The binder, an antibody Fv, covers a patch of a Pseudomonas tautomerase-like protein where a charged helix runs into a loop, beside a second helix and both ends of the chain. All structures and binding outcomes here are predictions from modelled complexes, not measurements.

Target: MPTINIRSGFLGISEKKKIALKVARELKGHGLDPAHCMVIFSALDEDSVFSAGLSMPINHGDSKKSRVFFIRASIAASRDQFFRKDFATQLFNFFNAQFADVFFYLQYEDVFPESVFYSTGEALNNAAIKG

Starting binder, numbered sequentially along each chain: VH: EVQLQQSGPGLVKPSQTLSLTCAISGDSNALSKHVWNWIRQSPSRGLEWLGRTDTRFGLDNDYAVSVKSRITINPDTSKNQFSLQLNSVTPEDTAVYYCARSGEPAGSWSGPVFLDVWGQGTMVTVSS VL: QAVVTQPASVSGSPGQSITISCTGTSSDIGGYNFVSWYQQHPGKAPKLIIYEVSKRPSGISYRFSGSKSGNTASLTISGLQAEDEANYYCSSFYRVLSFGGGTKVTVL

Structure prediction before any mutation:
Amino acid sequence: MPTINIRSGFLGISEKKKIALKVARELKGHGLDPAHCMVIFSALDEDSVFSAGLSMPINHGDSKKSRVFFIRASIAASRDQFFRKDFATQLFNFFNAQFADVFFYLQYEDVFPESVFYSTGEALNNAAIKG
Amino acid sequence: EVQLQQSGPGLVKPSQTLSLTCAISGDSNALSKHVWNWIRQSPSRGLEWLGRTDTRFGLDNDYAVSVKSRITINPDTSKNQFSLQLNSVTPEDTAVYYCARSGEPAGSWSGPVFLDVWGQGTMVTVSS
Amino acid sequence: QAVVTQPASVSGSPGQSITISCTGTSSDIGGYNFVSWYQQHPGKAPKLIIYEVSKRPSGISYRFSGSKSGNTASLTISGLQAEDEANYYCSSFYRVLSFGGGTKVTVL
């Protein structure tokens, strides 16, 4: 079950929906089921990120839109470099088209599907086996 | 136990719209539970996937590049059926058309990209 | 031209094993486990026999097995029987579902 954690400056609900749909479309394009994909948004306050000892601006002052996107994509460790490069590239192109002057950082976090458990309310499922 | 029954005209004139319907039986909620596909088959192009619809989410349909500008797939959950419209047909669109259900993937890191239940096929000829 | 390539025909005698290849690229067969195989008898709709490279749907004989190595997937039919005479299609997925050109299996 891919889980995409996005930490950023301000995003309105419309922007969050567009980002979540883009992620779902890209995972679906790689043959995954969108029912098993999640996007989690977390807001960063100003002065929450420092680089070279200096506070990194989180939002554009005039547009109040996020300048930064820190993405942690939890994916199956077995995913090859083609998936990793293509997924990262398509997300970068999307963010670069939708937001001005953006810092984009994406890191993969490898997980083993047999170590992932979830429930939709009926039974506990293992991500390596469905049904 | 899910079965697919196709209907629609077998002869369409060039430049007109091809319209086919796939009715689902054996589970009255099946349309809203699965991914549904249209495929066609001709001697010149073999099996050709045309597109899919998934009403479980607010995602757009996916369509094959070759027909993307002319195709629409319409799910109708109230009738437990889905339709194909292909505009501006030419003789090259002559084929047997199939509807199909995508099967359930084995795990949550797989996806519904295989076709486990097929309709009977509808021969559509595009000719004057 | 098909995105994935199959031989046009394969033949074998009853009781023997045959193998059908399906060759693509690292962006489809090589990069994913989304290879499927379909059997089609004349005048009939295709029937799923293998999904996710090597898995058999319920009701499919274990004489049918699938595998892949690199960018090539293979369908093996062991204990060949007259009823196995049909066309066989592989498929892969990246953005779109792609079918091979089909392989006619003849039982001698």

Each design builds on the template, the best design so far.

What happens to binding with heavy-chain phenylalanine 57 to glutamate and serine 110 to lysine, plus light-chain glycine 31 to lysine? Phe57 rests on target Pro34 and Ala35, while the others only graze the surface. Predicted binding falls sharply. No reliable pose emerges, though placing a charge against that nonpolar patch may be costly.

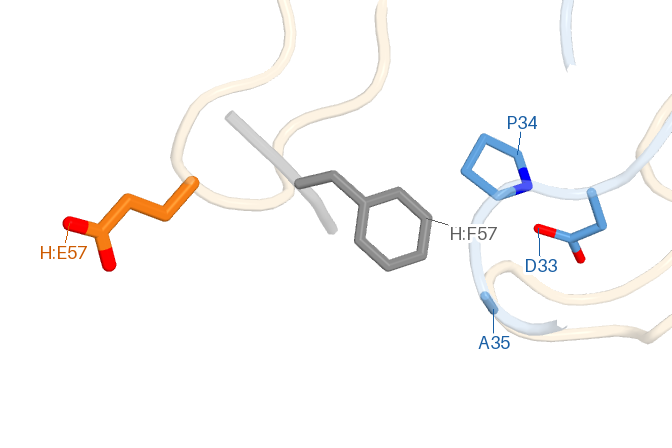
Heavy-chain phenylalanine 57 (gray) to glutamate (orange), overlaid on the template pose beside target Asp33, Pro34 and Ala35 (blue). Throughout, dashed lines are the polar contacts of just the one model drawn; the discussion ignores those that don't recur across predictions.

Should we expect improvement from heavy-chain phenylalanine 57 to leucine, glycine 107 to leucine and serine 108 to phenylalanine? Phe57 covers target Pro34 and Ala35, Gly107 skims the target's tail, and Ser108 hydrogen-bonds to target Ala127. No, expect little change. Phe108 reaches target Ala76, Pro113 and Val116, but lost polar contacts, including those to Ala127, may offset the added packing.

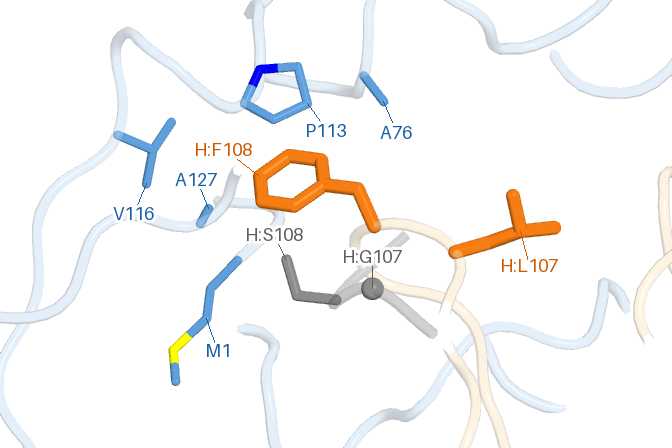
Heavy-chain serine 108 to phenylalanine and glycine 107 to leucine near target Ala76, Pro113, Val116 and Ala127, with the template overlaid on the new pose.

How do light-chain serine 26 to phenylalanine and arginine 95 to asparagine affect recognition? Ser26 brushes target Phe82, and Arg95 forms salt bridges with target Glu26 and Asp86. Predicted recognition suffers. Phe26 meets target Asp80 and Asn95 keeps a backbone bond to target Gly29, but both salt bridges disappear, which probably contributes to the decline.

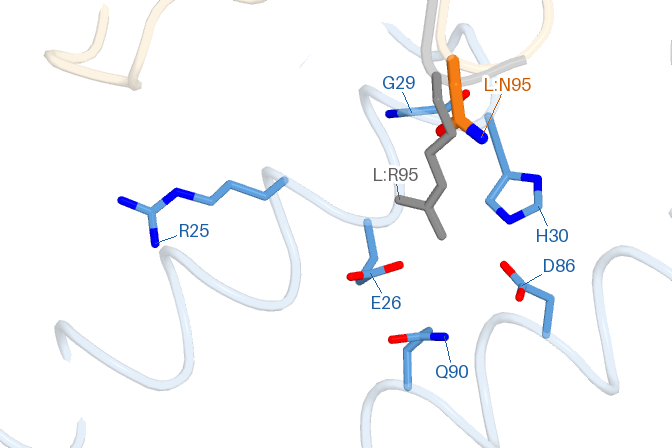
Light-chain arginine 95 to asparagine near target Glu26, Gly29 and Asp86.

What do heavy-chain aspartate 60 to tyrosine and proline 112 to serine do to binding? Asp60 pairs with target Arg25, and Pro112 lies against target Asp33. The swaps greatly impair predicted binding, leaving no dependable pose. Losing a charge pair, or the ring that rests on Asp33, could be responsible.

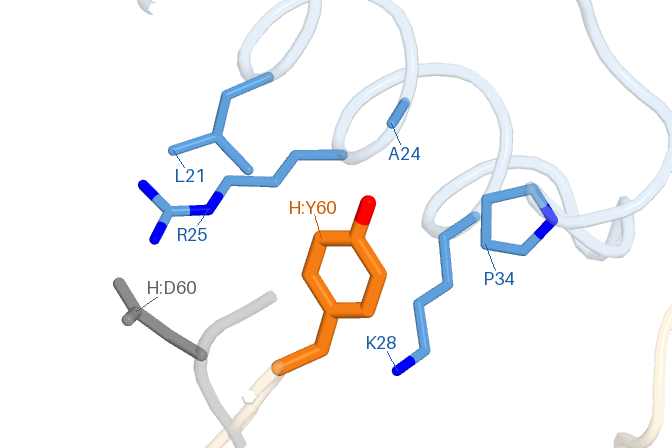
Heavy-chain aspartate 60 to tyrosine near target Arg25 and Lys28.

Would heavy-chain arginine 56 to serine and alanine 106 to valine improve the binder? Arg56 forms a salt bridge with target Asp33, and Ala106 shares a backbone hydrogen bond with target Lys130. No, expect a decline. The pose is uncertain, but serine cannot complement Asp33's charge, a plausible cost.

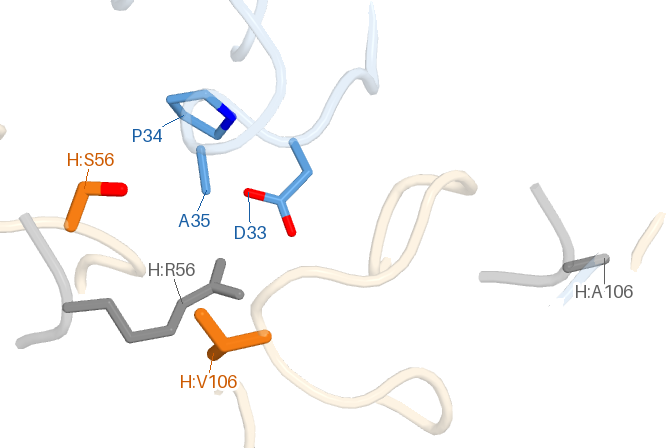
Heavy-chain arginine 56 to serine and alanine 106 to valine, with target Asp33, Pro34 and Ala35.

How does recognition respond to heavy-chain proline 112 to lysine with light-chain phenylalanine 93 to leucine? Pro112 touches target Asp33, while Phe93 lies across target Gly29, His30 and Gly31. Predicted recognition suffers badly, and no trustworthy pose remains. Leucine may cover that glycine-rich turn less well than a flat ring, though the lysine could equally be at fault.

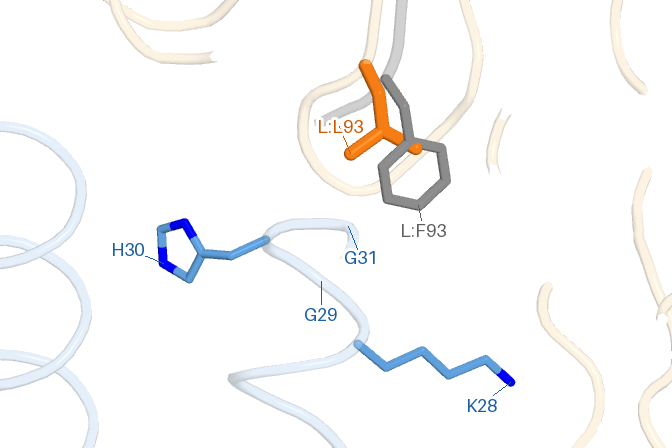
Light-chain phenylalanine 93 to leucine near target Gly29, His30 and Gly31.

What about binding after heavy-chain leucine 31 to isoleucine, phenylalanine 57 to valine and proline 112 to histidine? Leu31 has no lasting contact, Phe57 covers target Pro34 and Ala35, and Pro112 meets target Asp33. Predicted binding improves, and this design becomes the template. Val57 and His112 keep the same partners, while Ile31 stays out of contact. Elsewhere, heavy-chain Leu59 gains contact with target Lys28, heavy-chain Arg52 loses its hold on that lysine, and heavy-chain Glu104 loses its salt bridge with target Lys130. These contacts don't clearly explain the gain.

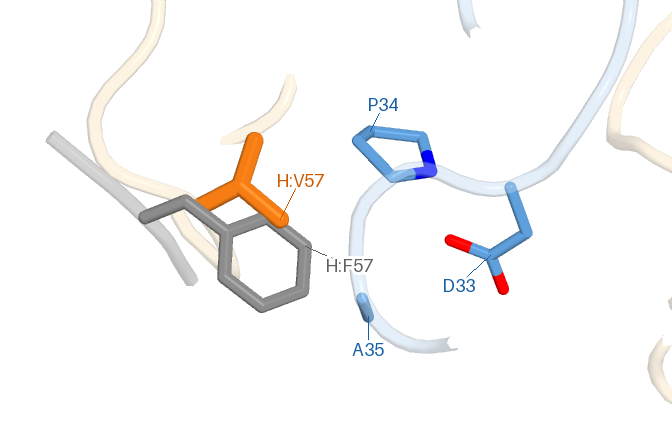
Heavy-chain phenylalanine 57 to valine near target Pro34 and Ala35.

If we introduce heavy-chain arginine 56 to aspartate and light-chain phenylalanine 34 to leucine, should the binder improve? Arg56 pairs with target Asp33, and Phe34 rests on target Gly31. No, expect a steep decline. Asp56 now sits near the like-charged Asp33, heavy-chain Val57 slips off its patch, and Leu34 hardly reaches the target. Repulsion is a likely contributor.

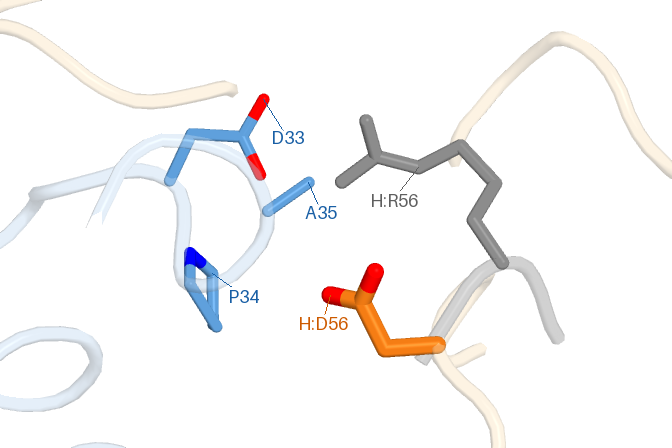
Heavy-chain arginine 56 to aspartate near target Asp33 and Ala35.

What is the effect on recognition of heavy-chain leucine 59 to glutamine and alanine 106 to proline? Leu59 nestles among target Ala24, Arg25, Lys28 and Pro34, while Ala106 now just brushes target Ile129. Predicted recognition weakens. Gln59 retains only Ala24, and Pro106 skims the tail. Leucine probably suits the hydrocarbon parts of those side chains better than a polar amide does.

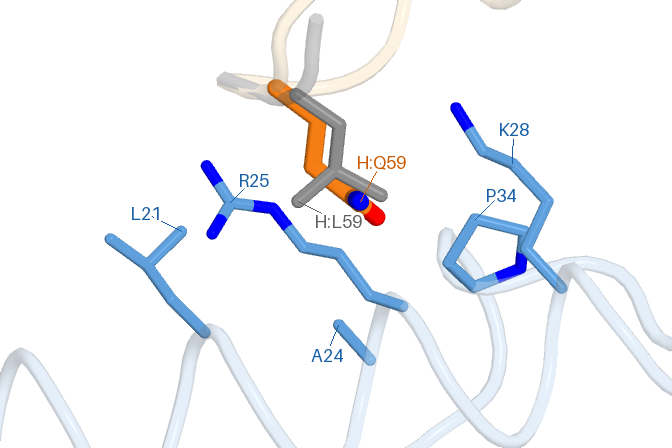
Heavy-chain leucine 59 to glutamine near target Ala24, Arg25, Lys28 and Pro34.

How does binding fare with heavy-chain tryptophan 109 to leucine and light-chain glycine 31 to arginine? Trp109 fills a pocket lined by target Met1, Pro2, Ile75, Ala76, Val111, Pro113 and Ala127, while light-chain Gly31 grazes target Asp80. Predicted binding drops steeply, with no reliable pose. Leucine may underfill the pocket, though the arginine may also hurt.

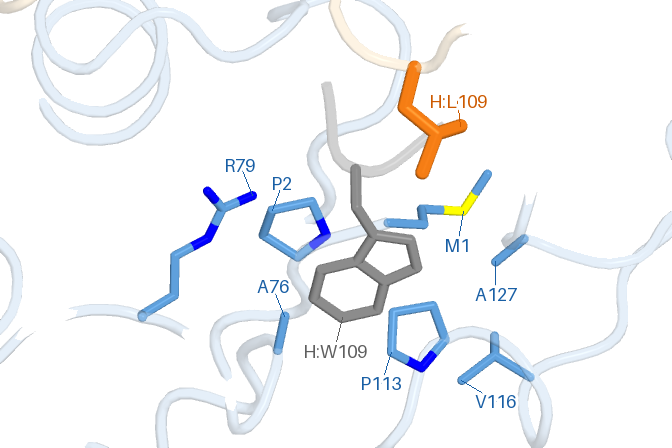
Heavy-chain tryptophan 109 to leucine, overlaid on the template pose near target Met1, Pro2, Ala76 and Pro113.

Would heavy-chain glycine 107 to serine and light-chain valine 96 to serine make a better binder? Gly107 grazes target Ala127 and Ile129, and Val96 has no consistent partner. Yes, improvement is expected, so both swaps join the template. Ser107 settles against target Ala128, which may help secure the tail, although Ser96 could contribute without touching the target.

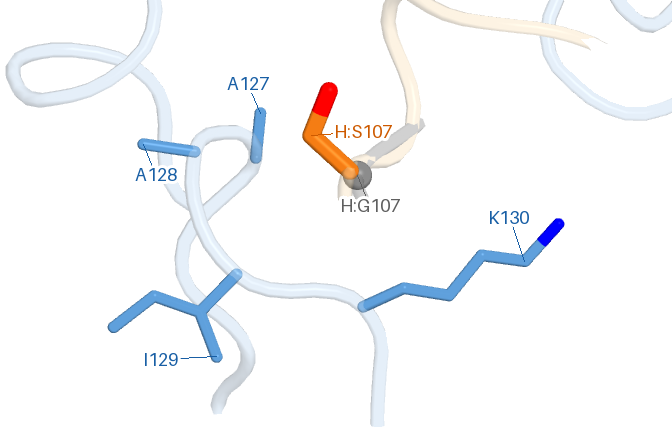
Heavy-chain glycine 107 to serine near target Ala127, Ala128 and Ile129.

How do light-chain phenylalanine 34 to lysine and lysine 55 to asparagine affect recognition? Phe34 rests on target Gly31, and Lys55 has no lasting contact. Predicted recognition improves, and both swaps carry forward. Lys34 only brushes target His30, and Asn55 stays clear. Light-chain Tyr32 moves from target His30 and Phe82 to Arg79, while light-chain Phe93 and Tyr94 gain packing on the turn, so the benefit may be indirect.

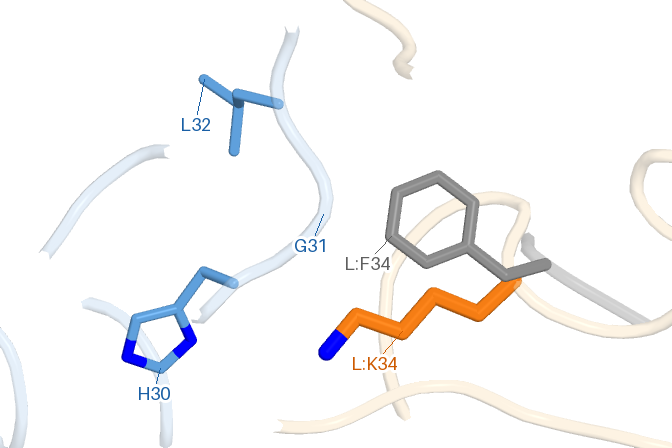
Light-chain phenylalanine 34 to lysine near target His30 and Gly31.

What happens to binding with heavy-chain proline 105 to leucine and tryptophan 109 to phenylalanine, plus light-chain serine 27 to alanine? Pro105 skims target Lys130, Trp109 fills its pocket and now hydrogen-bonds to target Ala127, and Ser27 touches target Phe82. Predicted binding falls sharply. Leu105 meets target Asp33, and Ala27 keeps its partner. Phe109 still lines the pocket but loses the Ala127 bond, and heavy-chain Glu104 and Ser108 lose contacts too, suggesting a looser grip on the tail.

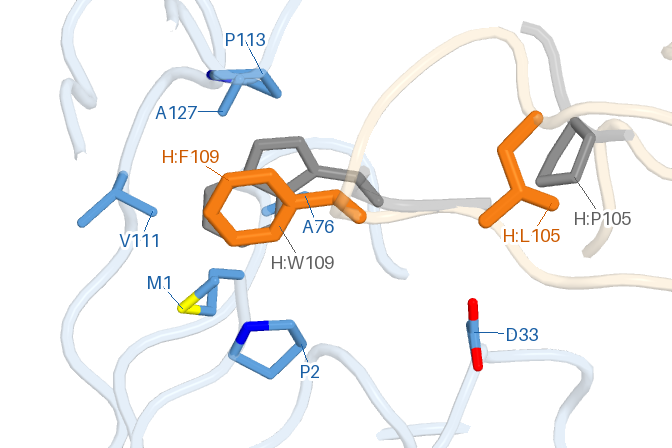
Heavy-chain tryptophan 109 to phenylalanine and proline 105 to leucine, with target Met1, Asp33, Pro113 and Ala127.

Should we expect a gain from heavy-chain valine 57 to methionine and glutamate 104 to tryptophan? Val57 covers target Pro34 and Ala35, and Glu104 again pairs with target Lys130. No, expect a large decline. Met57 keeps only Pro34, and Trp104 finds no stable partner. An earlier design improves despite losing that salt bridge, so poorly placed bulk may matter too.

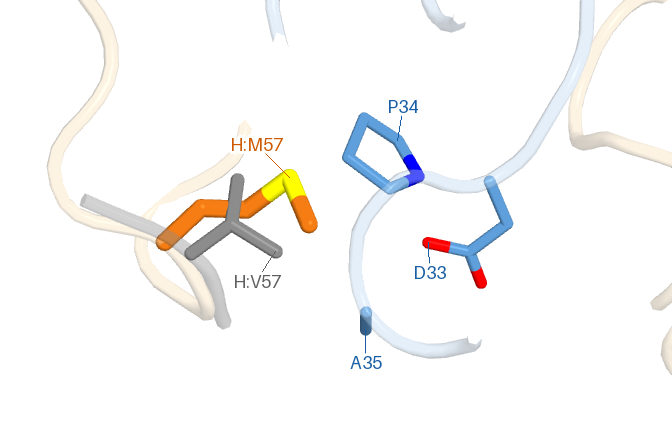
Heavy-chain valine 57 to methionine near target Pro34 and Ala35.

How do heavy-chain glycine 111 to lysine and light-chain serine 27 to phenylalanine affect recognition? Gly111 bonds backbone to backbone with target Gly31, and Ser27 touches target Phe82. Predicted recognition suffers greatly. Phe27 keeps its partner, but Lys111 loses the bond and approaches target Arg79, suggesting crowding and repulsion.

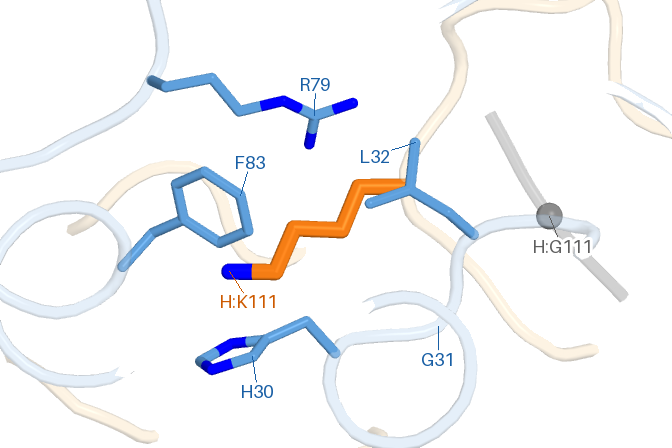
Heavy-chain glycine 111 to lysine near target Gly31 and Arg79, with the template overlaid on the new pose.

The best design, predicted to bind far better than the start, carries heavy-chain Ile31, Val57, Ser107 and His112 with light-chain Lys34, Asn55 and Ser96: VH: EVQLQQSGPGLVKPSQTLSLTCAISGDSNAISKHVWNWIRQSPSRGLEWLGRTDTRVGLDNDYAVSVKSRITINPDTSKNQFSLQLNSVTPEDTAVYYCARSGEPASSWSGHVFLDVWGQGTMVTVSS VL: QAVVTQPASVSGSPGQSITISCTGTSSDIGGYNKVSWYQQHPGKAPKLIIYEVSNRPSGISYRFSGSKSGNTASLTISGLQAEDEANYYCSSFYRSLSFGGGTKVTVL

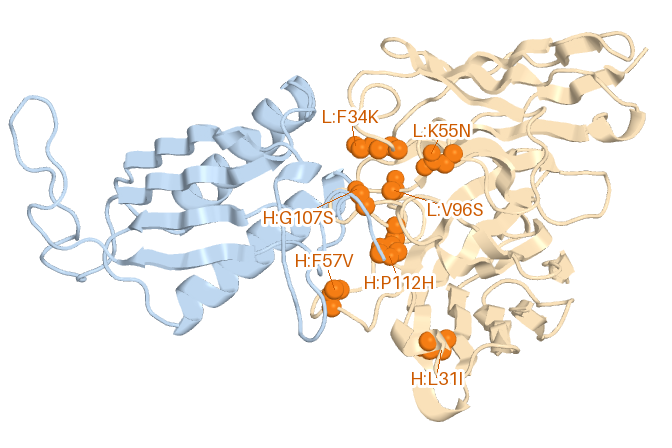
The final complex, with the target pale blue, the binder pale orange and swapped side chains as orange spheres.

Since the swaps come in groups, individual preferences remain inferences. On the heavy chain, the predictions favor Trp109 in the pocket, small residues at 107 and 111, and nonpolar Val57 and Leu59 around target Pro34. Heavy-chain Arg56 and Glu104 complement target Asp33 and Lys130, and heavy-chain Asp60 suits the helix's basic side. On the light chain, the predictions favor aromatic Phe93 over the turn and Arg95 between target Glu26 and Asp86. They disfavor shrinking the tryptophan, removing these charges, or placing like charges beside target Asp33 or Arg79.